# Reading a nanobody interface on siroheme synthase

The surface of siroheme synthase covered by this nanobody is made mostly of loops, along with a stretch of helix, and it mixes charged side chains with aromatic rings and methionines. Each candidate below carried one edit to the running best, beginning from a 120-residue design. All structures and outcomes here are a model's predictions, plausible but not verified by measurement.

Target sequence: MIICIGAGPGDIGYLTQRGAELIRDADVVAGFEAVLNVVRSLIPETARVISMGYRDQVEQLDKVAVDHHAGKKCVVVFMGDIHFSGFQYLERVERACGHPVESLPGISSAQILASRAKVCFDETTFITFHRRGDLEPFKRHLVHVLQDQRNAIVIPCPWDAARSFMPWHIAKYLIEQGIPPSQPTEVWENLTRAEAEWHGTLAECAEREVSDMSIMLIRTMAPMASQIEPAP

Starting nanobody: QLQLQESGPGLVKPSETLSLTCTVSGGSINSAFYLESWIRQPPGKGLEWIGHISYTGTTKYNPSLKNRVTISVDTSKNQFSLKLSSVTAADTAVYYCAREHEEIEDFDSRGQGTLVTVSS

Residues are numbered sequentially along each chain, not by an antibody scheme. At the start, the binder's CDR1 rested against target A34, M79 and M213, its CDR2 gathered around target E33 and reached D56, and its CDR3 stretched across target F32, Y54, R55 and W159.

## 1. E102Y

Binder E102, in CDR3, lay against target F32 and hydrogen-bonded to the backbone of E33 and A34, close to the negative side chain of E33. Its own backbone paired with that of target Y54. Our calculations indicated that E102Y disfavored complex formation. The model could not place this binder reliably, but a bulky ring is probably a poor substitute for a carboxylate that accepts backbone hydrogen bonds.

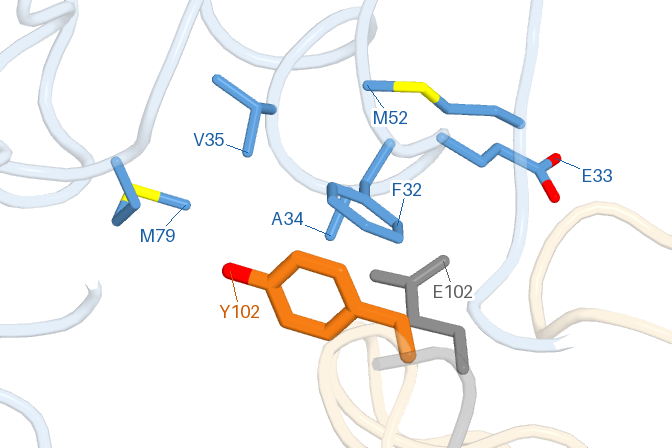
E102Y beside target F32, E33 and A34, with the old side chain in gray, the new one in orange and target residues in blue. Throughout, dashed lines are the polar contacts of just the one model drawn; the text counts only contacts that most of the models share.

## 2. S54R

In CDR2, binder S54 made a hydrogen bond to target E33. The predicted effect of S54R on binding was unfavorable, and no dependable binding geometry emerged. Arginine complements glutamate in charge, but it may be too long for the space a serine occupied.

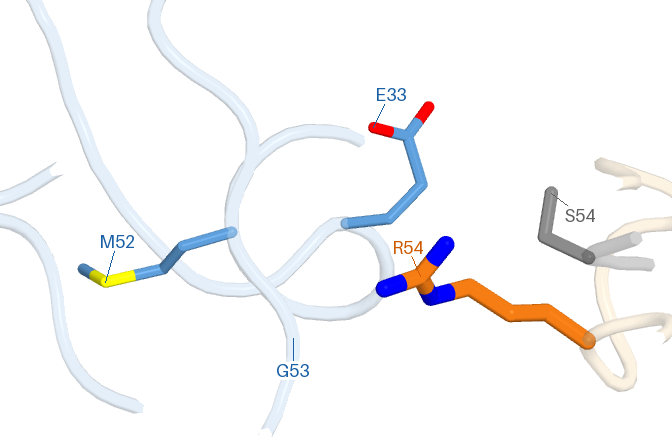
S54R with target E33, M52 and G53.

## 3. A32M

Binder A32, in CDR1, had no consistent contact with the target. Carrying A32M, the binder showed improved predicted binding and became the running best. The methionine reached target A34 and R193, and binder F107 picked up a contact with target W159. A longer, flexible nonpolar side chain likely covered surface that alanine could not reach.

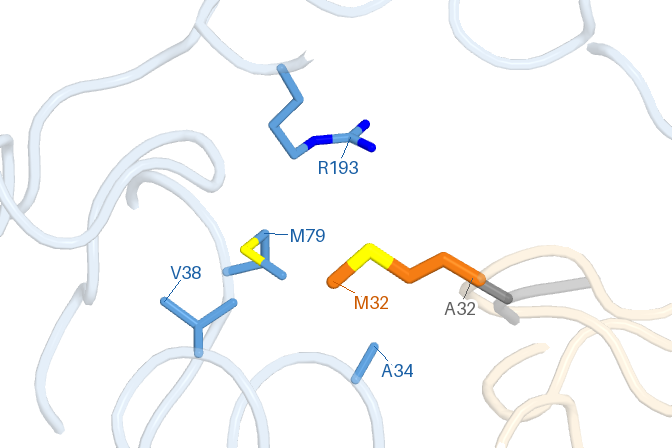
A32M among target A34, V38, M79 and R193.

## 4. T58V

Binder T58 was one of the CDR2 residues hydrogen-bonded to target E33. Relative to the running best, T58V was predicted to bind better, and it was carried forward.

Valine rested against E33, and binder T56 gained contact with target N37. The S54 hydrogen bond to E33 disappeared, as did the F107 contact with target W159 and the close approach of like charges between binder E102 and target E33. Valine is nearly threonine's shape, so nonpolar packing and eased repulsion may have outweighed the lost bonds.

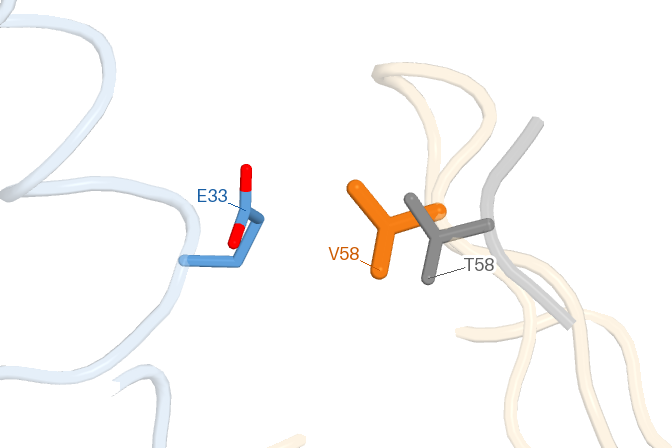
T58V next to target E33.

## 5. F107I

By now, binder F107 in CDR3 only grazed target R55. The binder with F107I was a stronger predicted hit than the running best and took its place. Isoleucine made no lasting target contact, so the contacts do not explain the gain.

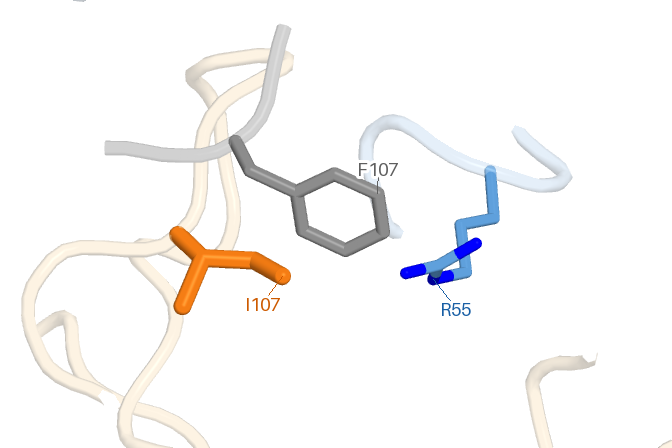
F107I with target R55.

## 6. E102Q

Binder E102 still held the backbone of target E33, A34 and Y54, and lay against F32 and E33. Once E102Q was introduced, the nanobody became a far weaker binder in the model, with no trustworthy placement on the target. Glutamine is close to glutamate in size, but it drops the charge and turns one acceptor into a donor. Together with the tyrosine result, this suggests that the site needs the carboxylate itself.

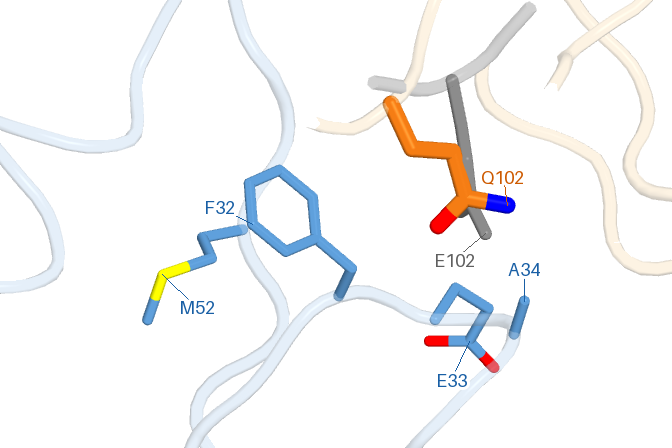
E102Q beside target F32, E33, A34 and M52.

## 7. E103M

Next along CDR3, binder E103 leaned on target F32. Our calculations indicated that E103M disfavored complex formation. Methionine kept that contact and added a backbone hydrogen bond to target Y89, which leaves the decline without an evident cause.

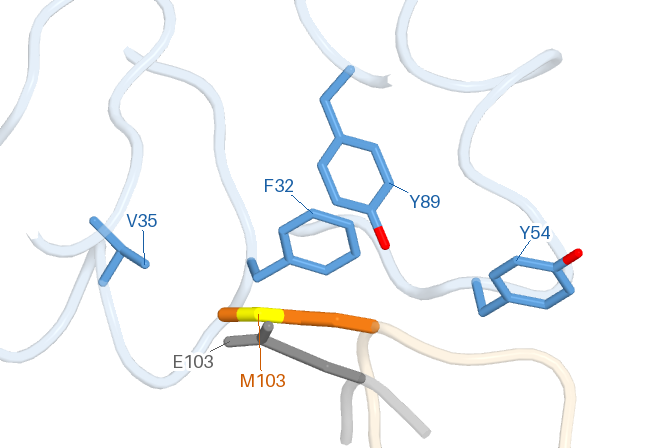
E103M with target F32, V35, Y54 and Y89.

## 8. I104F

Binder I104, also in CDR3, sat against target W159. I104F had essentially no effect on computed binding, so isoleucine stayed. Phenylalanine touched target H130 as well as W159, but the extra reach apparently added little.

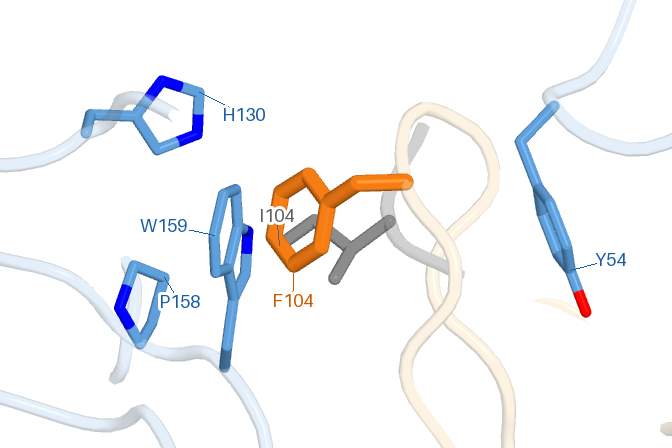
I104F near target Y54, H130, P158 and W159.

## 9. T56H

In CDR2, binder T56 hydrogen-bonded to target E33 and fitted against both E33 and N37. Carrying T56H, the binder was greatly impaired in predicted binding. Histidine kept those contacts, but binder K60 lost its packing against target D56, and binder E102 its packing against E33. The larger ring may have nudged other parts of the interface out of position.

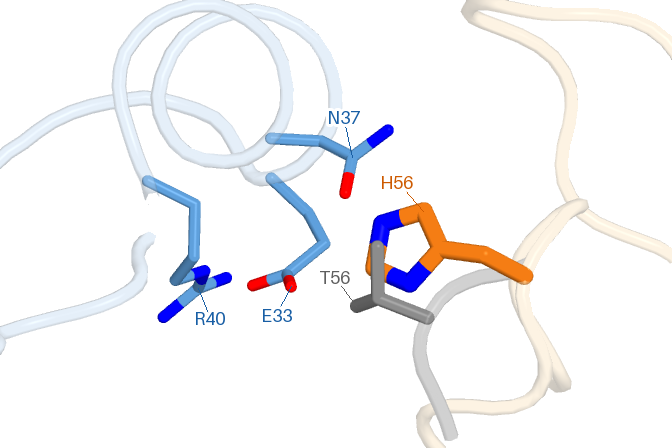
T56H with target E33, N37 and R40.

## 10. K60Y

Binder K60, in CDR2, lay along target D56, formed a salt bridge with it and hydrogen-bonded to the backbone of target S51. Relative to the running best, K60Y was expected to bind far worse.

Tyrosine touched target R55 and D56 but made neither polar interaction. Binder Y55 and T56 also lost their hold on target N37, while binder I104 gained contact with target H130. Added packing probably could not replace the charge pair.

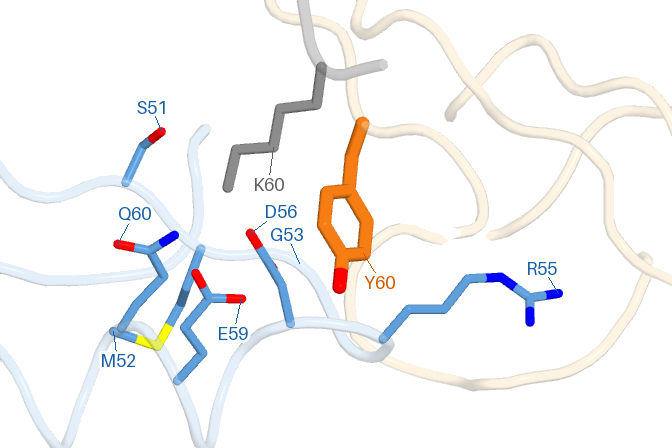
K60Y among target S51, R55, D56 and their neighbors.

## 11. E100V

In CDR3, binder E100 formed a salt bridge with target R55 and rested on Y54. The binder with E100V was a much weaker predicted hit than the running best, and its position on the target was uncertain. A short nonpolar side chain cannot pair with arginine, which likely accounts for the loss.

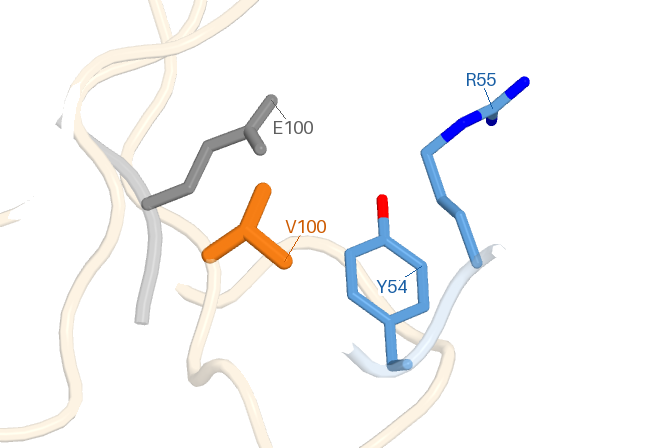
E100V beside target Y54 and R55.

## 12. T56N

This edit replaced binder T56, with its hydrogen bond to target E33 and its contacts with E33 and N37. Once T56N was introduced, the nanobody was modelled as a far weaker binder. Asparagine kept the E33 interactions but lost N37, and binder K60 again stopped packing against target D56. Both replacements preserved the hydrogen bond, so threonine's compact, branched shape appears to matter too.

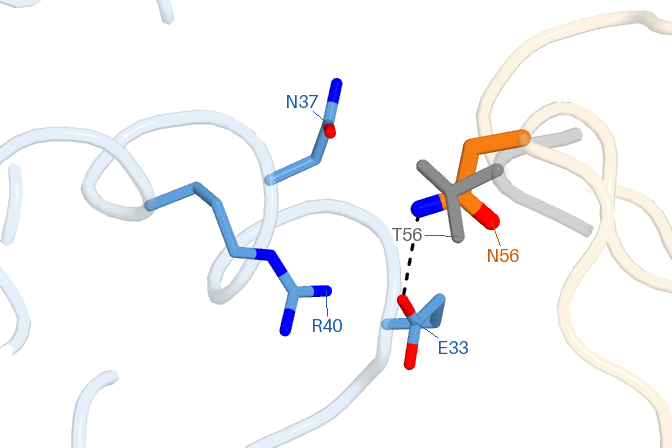
T56N with target E33, N37 and R40.

## 13. D108T

Binder D108, in CDR3, sat near another negative residue, target D212. Our calculations indicated that D108T disfavored complex formation. Threonine just brushed target D160, and binder Y34 gained packing against D212. Removing a like-charge pairing would ordinarily help, and the contacts do not reveal why it hurt here.

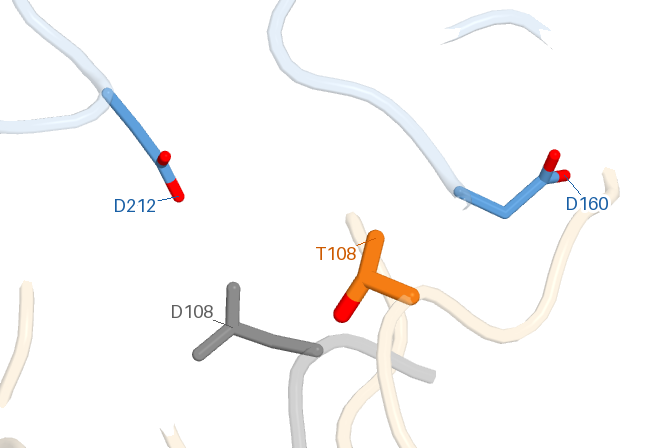
D108T near target D160 and D212.

## 14. K60V

Binder K60 linked CDR2 to target D56 and the backbone of S51. The predicted effect of K60V was strongly unfavorable. Valine made no stable target contact, and binder T56 slipped away from target N37.

Elsewhere, binder Y34 settled against target D212, S54 regained its hydrogen bond to target E33, and binder E102 came near that residue's like charge again. As with tyrosine, losing the long, positive side chain was the likely cost.

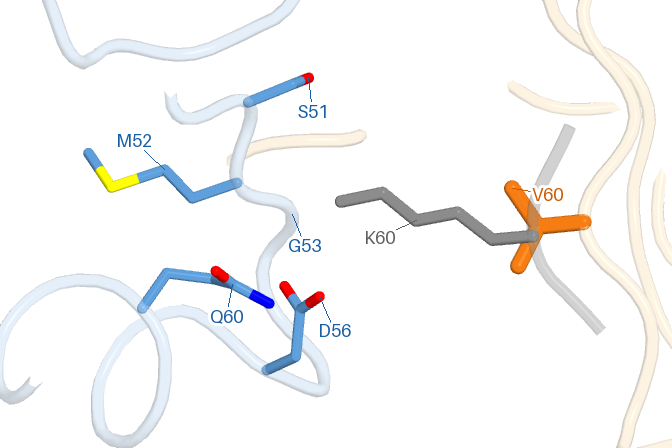
K60V with target S51, D56 and Q60.

## 15. S54D

In the running best, binder S54 simply rested against target E33. Carrying S54D, the binder was severely impaired in computed binding and had no well-defined position. Aspartate would put a negative charge beside E33. Since positive arginine also fared worse, a small, neutral side chain seems to suit this spot.

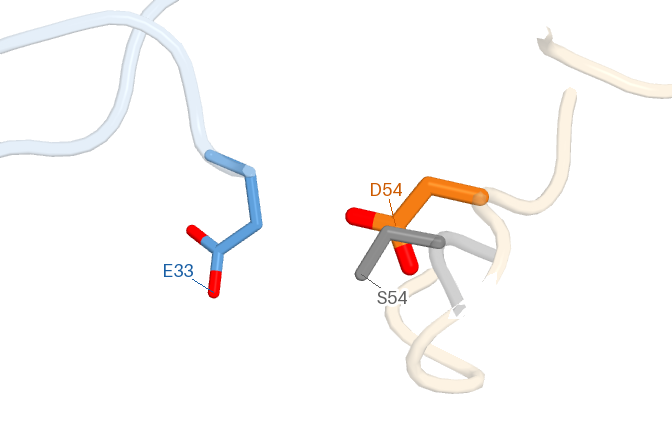
S54D next to target E33.

## 16. I104V

This edit shortened binder I104, which touched target W159. Relative to the running best, I104V was predicted to bind about the same and was not adopted. Valine kept the tryptophan contact, as phenylalanine had, suggesting that nonpolar side chains of several sizes can serve here.

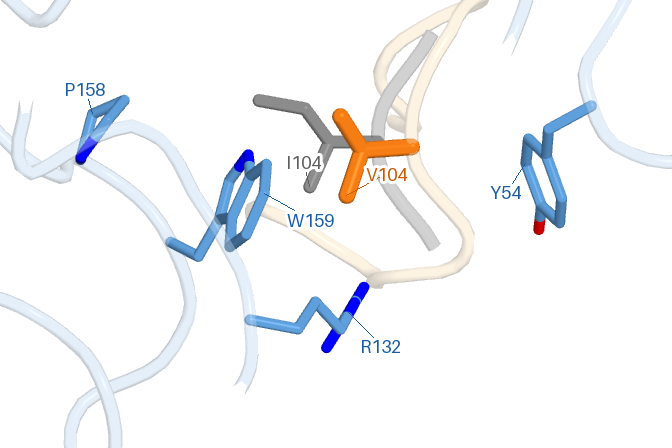
I104V near target Y54, R132, P158 and W159.

## The best design and what the target wants

The best design overall was candidate 5, which combined A32M, T58V and F107I. Its predicted binding was far better than that of the start, although the modelled interface was only moderately confident.

Final nanobody: QLQLQESGPGLVKPSETLSLTCTVSGGSINSMFYLESWIRQPPGKGLEWIGHISYTGVTKYNPSLKNRVTISVDTSKNQFSLKLSSVTAADTAVYYCAREHEEIEDIDSRGQGTLVTVSS

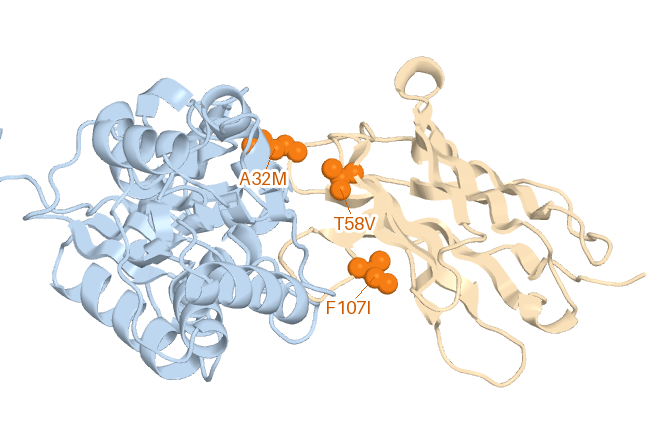
The whole final complex, with the target in pale blue, the binder in pale orange and the side chains that differ from the start as orange spheres.

The predictions favor a binder anchored by three charged residues: E102 against the backbone of target E33 and A34, E100 paired with target R55, and K60 paired with target D56. Around target E33, they favor compact, neutral binder side chains, namely serine at 54, threonine at 56 and valine at 58.

Nonpolar residues are favored at binder position 32, where methionine reaches target A34 and R193, and at 104, where valine, isoleucine and phenylalanine served about equally against target W159. The model also prefers binder I107, E103 and D108 to the alternatives tried, for less clear reasons.

The edits to avoid are those that neutralize the charged anchors, add bulk or charge at binder position 54, or trade T56 for a larger polar residue, even one that keeps its hydrogen bond.